# Fitting a helical minibinder to the surface of a cupin

The surface in question was a patch of strands and adjoining loops on a cupin type-2 domain-containing protein from the Patescibacteria group. It offered exposed leucine, methionine and valine side chains, set among acidic residues and lysines.

Target sequence: MQVIRLHDLPQVPASHENQKDPSVLKQILLRREDLALGRIQMINWAILLPGKSFRLHSHEDMEEVFIILGGKAEITVGEEKELLMKGDVVVIPERSIHTMKNVTAKAVTYLVIGIARERGGKTVIV

Starting minibinder, 86 residues: GPPRAPPNSPPNRVMRRFAESFLAEAKARPISPAEVDAAARELARLAQRAGNESIARSAQRLANDPDDSDSLDVLLHYMERVLAEQ

This is the structural model for those sequences.
Amino acid sequence: MQVIRLHDLPQVPASHENQKDPSVLKQILLRREDLALGRIQMINWAILLPGKSFRLHSHEDMEEVFIILGGKAEITVGEEKELLMKGDVVVIPERSIHTMKNVTAKAVTYLVIGIARERGGKTVIV
Amino acid sequence: GPPRAPPNSPPNRVMRRFAESFLAEAKARPISPAEVDAAARELARLAQRAGNESIARSAQRLANDPDDSDSLDVLLHYMERVLAEQ
Repeated sequence: MQVIRLHDLPQVPASHENQKDPSVLKQILLRREDLALGRIQMINWAILLPGKSFRLHSHEDMEEVFIILGGKAEITVGEEKELLMKGDVVVIPERSIHTMKNVTAKAVTYLVIGIARERGGKTVIV
Repeated sequence: GPPRAPPNSPPNRVMRRFAESFLAEAKARPISPAEVDAAARELARLAQRAGNESIARSAQRLANDPDDSDSLDVLLHYMERVLAEQ
């Protein structure tokens, strides 16, 4: 049995973010190397900070699942926009340009699950 | 849903007037949670009539969340988005 506890994990800026003024802070719950089977590339605990949005980007050969744990955010995938809040799930296809905006004074907390056919998931900043 | 109406059509003009009125009211006084819910439902209805499915779904999703203090911030965002979009 493997147990990972959130409070033991370092909180760091997301890899596609400005290190000095990040919009998203993350804690890496799992990496592919921690799993014996399956196509999961990572699972991250992420926080989109109040009033922030993350850089518009896409991932080669990886889809992502966002699961909203708290707060409200507007997700943009390509030209589609949707309001997400606690309990909502979005699937972002591979190579789909996306961003998310938090227009509120509260943090948005969400899980990110990366899924790929093979070792992949290169981030492409727009 | 209906095809998206032209920018200067009656459904879009009604939706923009509603958004302008709401934003002006929110600057002048506090907006209660009941008023946020009612305005979100009205925005969803007007957006549906205008064929703006994105705003309609988001406003309806906001109306289904009765107990969140950040709902006004989100509603203001969508009112502003109505005015910015064609």

The binder's helix 3 lay along target residues K81, E82, L83, M85 and D88. The following loop and helix 4 covered target K72, E74 and the stretch from V103 to K106. Each round was compared with the parent sequence, the best design up to that point. All structures and shifts in binding came from computation, with nothing measured.

## Helices 3 and 4 against the target

Round 1 tried L62->I/Y78->F, and predicted binding was essentially unchanged. The isoleucine still touched target L83 but no longer K72. The phenylalanine, lacking tyrosine's hydroxyl, also kept L83 while giving up the hydrogen bond and packing with target E74. That bond seemed dispensable, although new packing of binder S58 against L83 may have compensated. The parent sequence stayed.

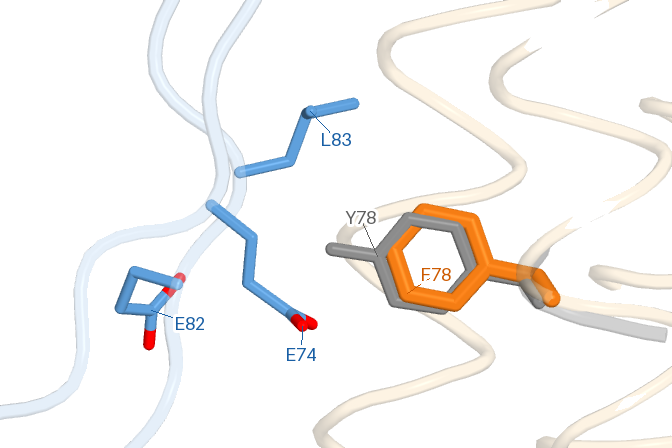
Y78->F beside target E74, E82 and L83, with the old side chain gray, the new one orange and target residues blue. The close-ups each come from a single predicted structure, whose polar contacts are dashed; only those that persist from model to model count as bonds in the text.

In round 2, G1->N/A38->S/M79->P brought a large predicted loss. None of these positions had held a steady contact with the target, yet the variant could not be placed reliably. Proline breaks a helix's backbone hydrogen bonding, so damage to helix 4 was a plausible cause.

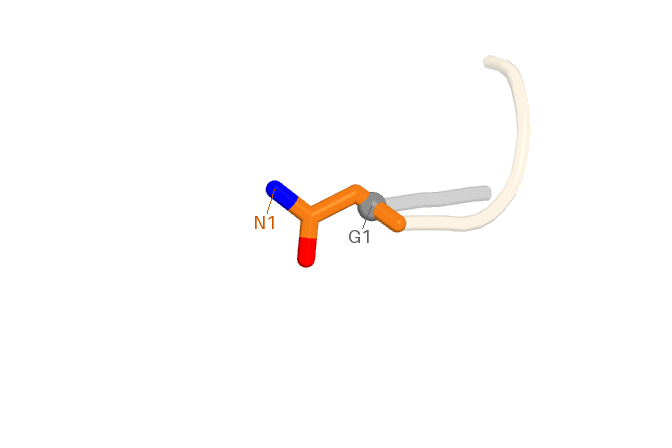
G1->N, overlaid on the parent's pose, with no target residue near enough to draw.

Round 3, S58->H/D70->S/R81->P, came out far behind in the prediction. In the parent sequence, S58 had hydrogen-bonded to the backbone of target L83, while D70 and R81 had formed salt bridges with target K72 and E74. The variant had no trustworthy bound arrangement. Lost charges, a bulky histidine and another helical proline could each have contributed.

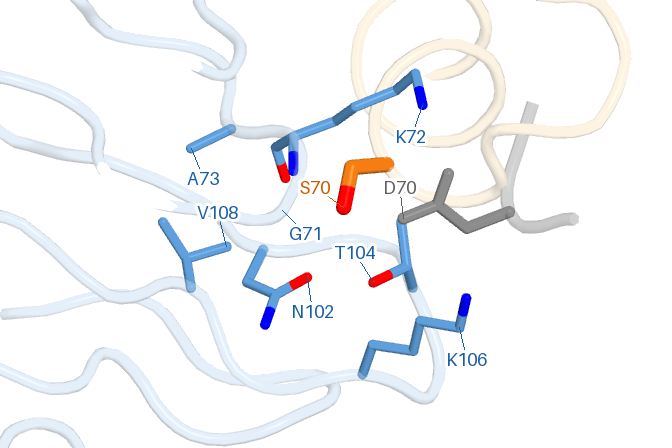
D70->S, overlaid on the parent's pose, near target K72, T104 and K106.

With R57->E/D65->Q/S69->E/H77->V, round 4 was predicted to weaken binding greatly. Binder position 57 had paired with target E82 and now set one negative charge beside another, a likely penalty. Q65 lost the salt bridge to target K72, and V77 kept target V103 but lost the hydrogen bond to E74. A new salt bridge from E69 to target K106 did not rescue the set.

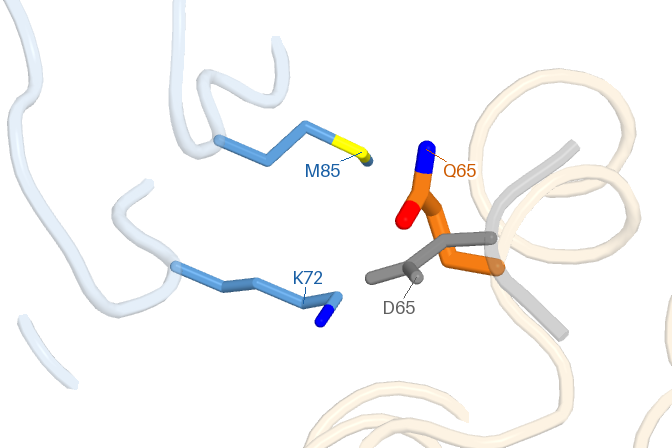
D65->Q beside target K72 and M85.

Round 5 combined S58->M/D70->Q/V74->L/R81->D, for another large predicted loss. The binder's placement was uncertain, leaving only the old contacts to reason from. An aspartate at 81 would have faced target E74 with the same charge, and a neutral 70 could not form a salt bridge with target K72. Larger residues at 58 and 74 may also have crowded target L83.

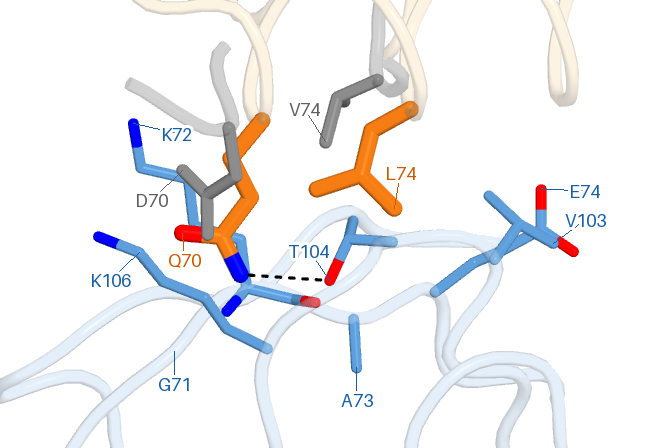
D70->Q/V74->L among target K72, E74, V103, T104 and K106.

In round 6, R61->K/D73->E/R81->K fell far behind in the prediction. Every charge was preserved, yet no convincing complex emerged. The binder's arginines had paired with target D88 and E74, and its D73 had rested against target T104. Shape and reach apparently mattered too: lysine lacks arginine's broad, flat hydrogen-bonding group, and glutamate is longer than aspartate.

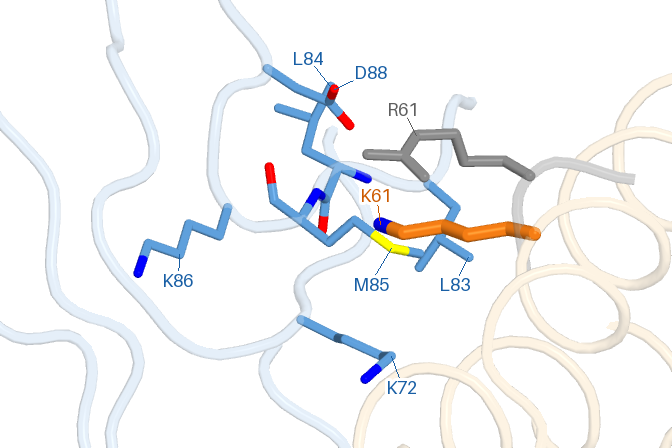
R61->K, overlaid on the parent's pose, near target L83, M85 and D88.

Round 7, S54->E/R61->Y/H77->W/R81->W, gave a predicted loss, though a less severe one. Y61 lay against target L83 and M85 and hydrogen-bonded to D88, perhaps partly standing in for arginine. But E54 lost serine's bond to the backbone of target K81, and W81 made no lasting contact. Although W77 reached target K101, target E74 lost its polar links to binder positions 77, 78 and 81.

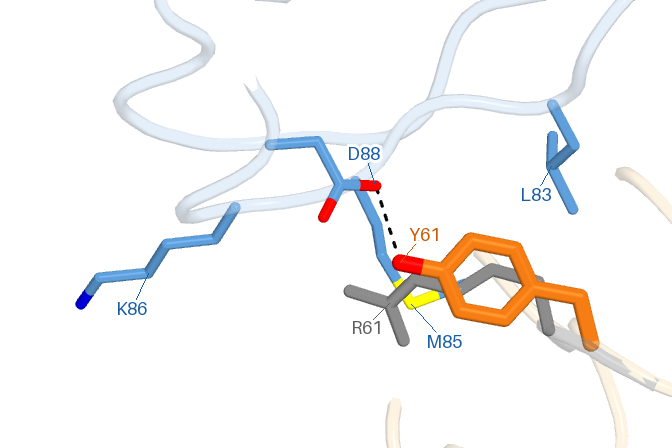
R61->Y with target L83, M85, K86 and D88.

## The connecting loop and its flanking helices

Round 8 introduced V36->I/G51->R/D68->E and came out ahead in the prediction. None of these residues touched the target steadily before or after, so the contacts did not explain the gain. All three changes were carried into the new parent sequence.

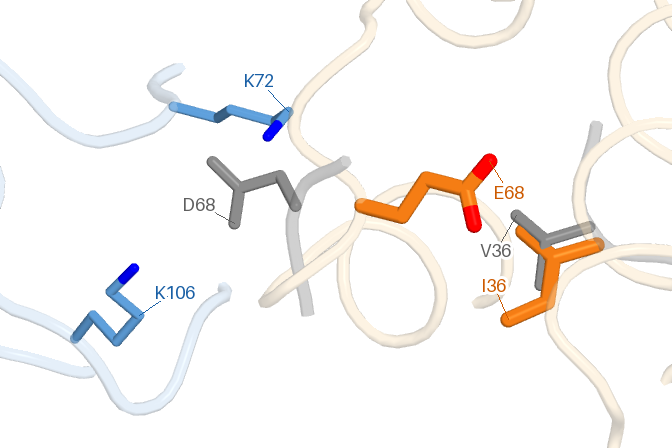
D68->E/V36->I, with target K72 and K106.

For round 9, L62->Q/D73->S, the result was a large predicted loss. L62 had supplied a nonpolar surface against target K72 and L83, while D73 had touched target T104 and hydrogen-bonded to the backbone of A105. No dependable pose remained. Since isoleucine had been tolerated at 62, that position may need a hydrophobic side chain, though the change at 73 could equally have been responsible.

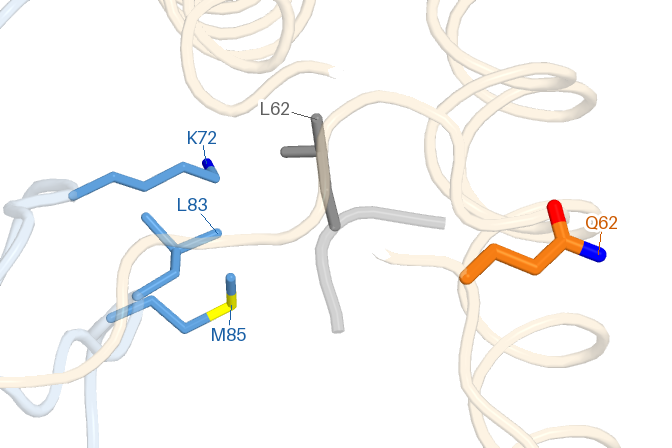
L62->Q, overlaid on the parent's pose, beside target K72, L83 and M85.

Round 10, R61->A/D73->W, was predicted to weaken binding sharply. Alanine lost the salt bridge to target D88 and only grazed M85. Tryptophan covered target T104 and A105 without the backbone hydrogen bond, and binder D70 let go of target K72. Added packing, including binder V74 against target V103, seemed a poor exchange for those polar contacts.

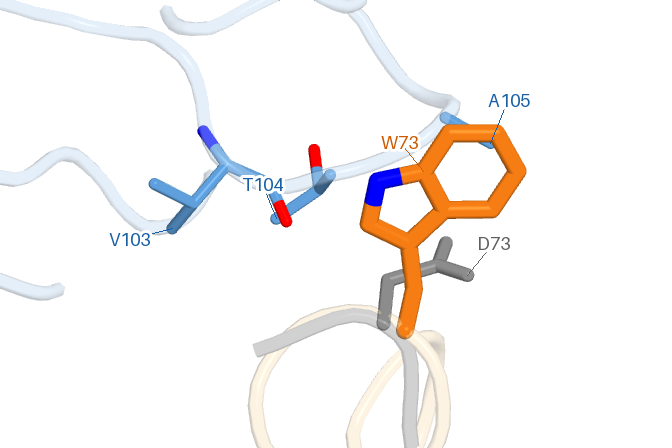
D73->W beside target V103, T104 and A105.

In round 11, A34->E/D37->Q/S71->A/Y78->L produced a predicted gain. Positions 34 and 37, on helix 2, made no steady target contact, and A71 lost a faint touch on target K72. L78 merely brushed target E74, again suggesting that tyrosine's hydrogen bond was optional. Target K72 gained a hydrogen bond involving binder S69 through the backbone, but lost its salt bridge with binder D70. These contacts offered no clear reason for the gain. All four changes joined the parent sequence.

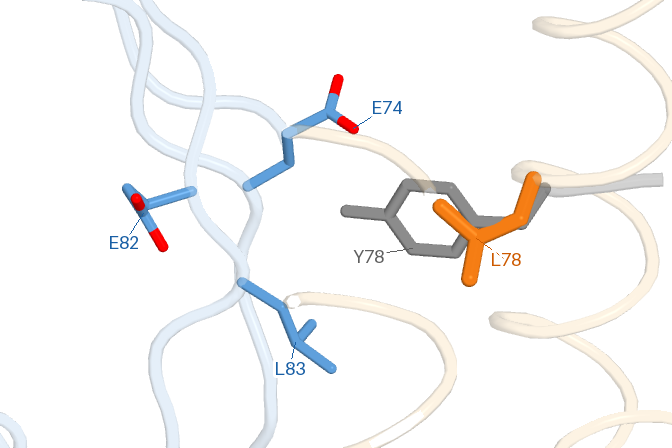
Y78->L near target E74, E82 and L83.

Round 12 tried R61->T/D65->R/D73->I/E85->W and landed far behind in the prediction. The variant found no well-defined position on the target. Threonine was probably too short to reach target D88, and arginine at 65 put a positive charge where aspartate had paired with target K72. Isoleucine also removed the acid beside target T104, while binder E85 had only skimmed target K81.

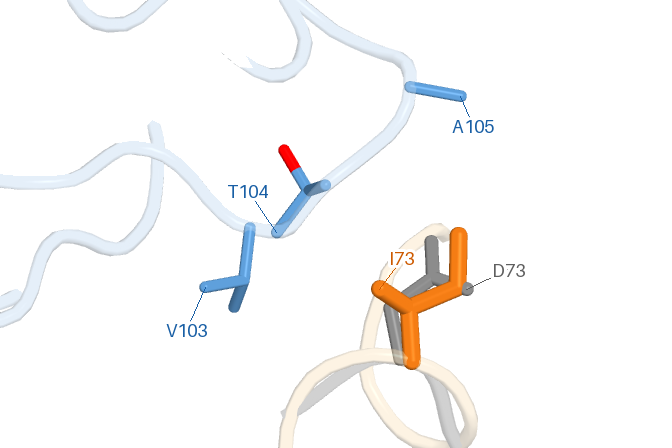
D73->I, overlaid on the parent's pose, with target V103, T104 and A105.

Round 13, S54->G/S58->Y/D73->A/R81->Y, led to a large predicted loss. Y58 spread across target E74, E82 and L83 and hydrogen-bonded to E74, but the serines' bonds to the backbone of target K81 and L83 were gone. A73 scarcely reached target T104, and Y81 lost the salt bridge to E74. Small hydroxyl side chains may have suited the close approach to this strand, though their share of the result was not isolated.

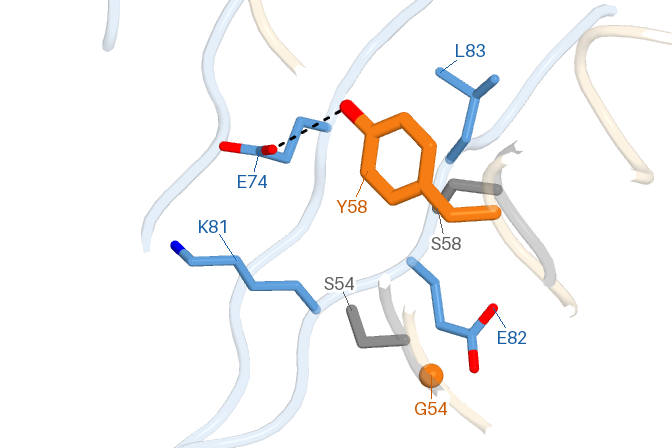
S58->Y/S54->G along target E74, K81, E82 and L83.

## Around target K72, M85 and K106

Round 14, D65->Y/S69->D, was predicted to strengthen binding. Tyrosine kept the contact with target M85, a good partner for an aromatic ring, while giving up the salt bridge to K72. Binder E68 and D70 now paired with that lysine instead, and D69 formed a salt bridge with target K106. The acids appeared better distributed around the lysines, but neither change could take the credit alone. Both entered the parent sequence.

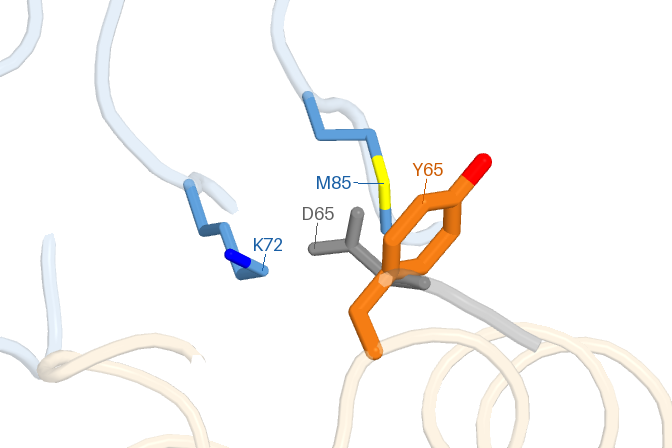
D65->Y beside target K72 and M85.

In round 15, R61->Q/Y65->I/D69->E/D73->Q came out far behind in the prediction. Q61 and I65 still touched target M85, and Q73 preserved the contacts with target T104 and A105. However, the salt bridges from binder 61 to target D88, from 69 to K106 and from 68 to K72 disappeared. Their loss was a likely cause, despite a new pairing of binder D67 with K106.

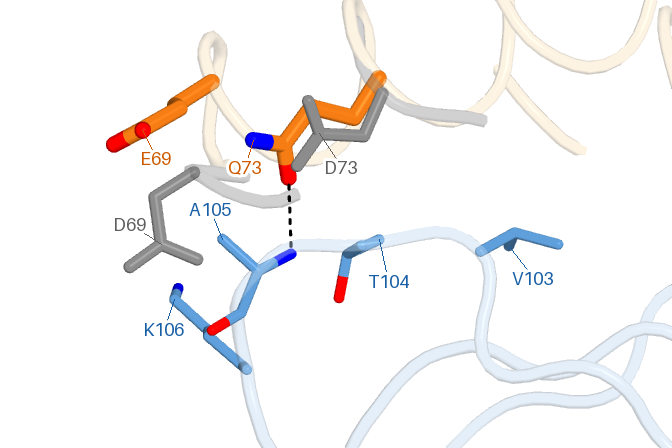
D73->Q/D69->E along target V103, T104, A105 and K106.

Round 16 made P66->A/E68->K/M79->R, with a large predicted loss. Reversing the charge at 68 reduced its salt bridge with target K72 to a glancing contact, and binder D70 lost that lysine too. Repulsion was a reasonable explanation. Positions 66 and 79 had no steady target contacts either way, but might have affected the binder's fold.

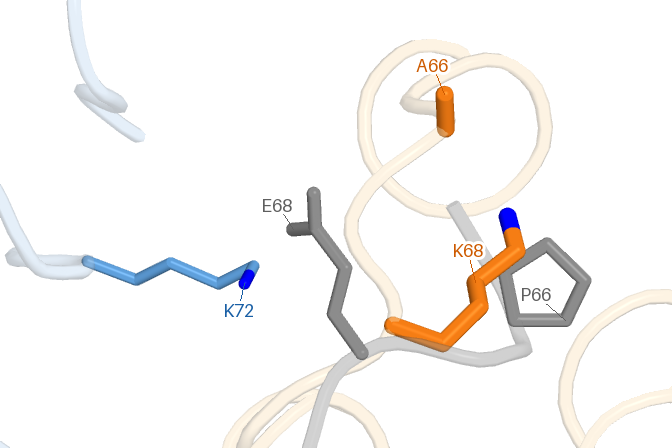
E68->K/P66->A, with target K72.

The changes in round 17, Y65->W/D73->Q/H77->V/E85->Q, were predicted to weaken binding greatly. No reliable complex was available to inspect. Valine could not have made H77's hydrogen bond to target E74, and tryptophan may have fitted poorly against target M85. Glutamine at 73 had kept its contacts in round 15, but that design had also fallen behind, so it remained a suspect.

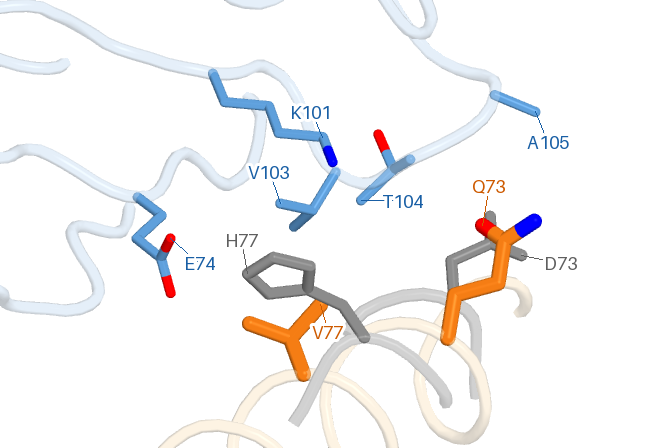
D73->Q/H77->V near target E74, K101, V103, T104 and A105.

Round 18, R61->N/D69->W/D73->H/V74->W, gave a large predicted loss. Again the binder could not be positioned with confidence. The changes removed the charged partners of target D88 and K106 and replaced the aspartate bonded to the backbone of target A105. Tryptophan was also plausibly too large for the space V74 had occupied against target K72 and L83.

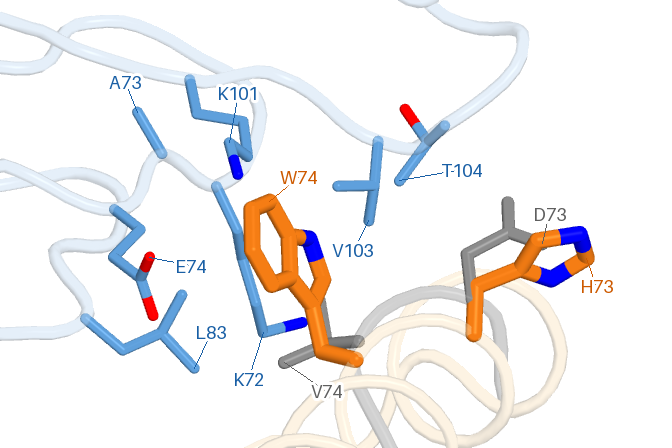
V74->W/D73->H among target K72, E74, L83, V103 and T104.

## The interface as a whole

The best design was the one from round 14, far ahead of the start in the prediction. It carried A34->E/V36->I/D37->Q/G51->R/D65->Y/D68->E/S69->D/S71->A/Y78->L, accumulated in rounds 8, 11 and 14, and its interface was modelled with confidence.

Final sequence: GPPRAPPNSPPNRVMRRFAESFLAEAKARPISPEEIQAAARELARLAQRARNESIARSAQRLANYPDEDDALDVLLHLMERVLAEQ

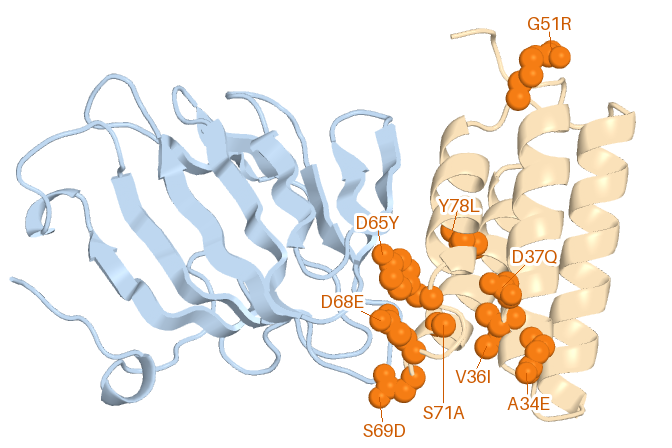
The final complex, with the target pale blue, the binder pale orange and side chains that differ from the start as orange spheres.

What did this target want from a binder? Every round changed several residues, so the preferences at single positions remained inferences. On helix 3, the predictions favored small serines at 54 and 58, against the backbone of target K81 and beside L83, and arginines at 57 and 61, paired with target E82 and D88. On helix 4, they favored D73 against target T104 and the A105 backbone, with H77 and R81 as hydrogen-bonding and charged partners for target E74.

Between those anchors, they favored modest hydrophobic side chains at binder 62 and 74, near target K72 and L83, and accommodated tyrosine at 65 against target M85. Acids at binder 68, 69 and 70 complemented target K72 and K106, while binder 78 needed no hydroxyl.

The predictions argued against proline in helix 4, like charges facing target K72, E74 or E82, and extra bulk at binder 58 or 74. Every set of changes that replaced binder R61, D73, H77 or R81 came out behind, even when it kept the charges or added packing.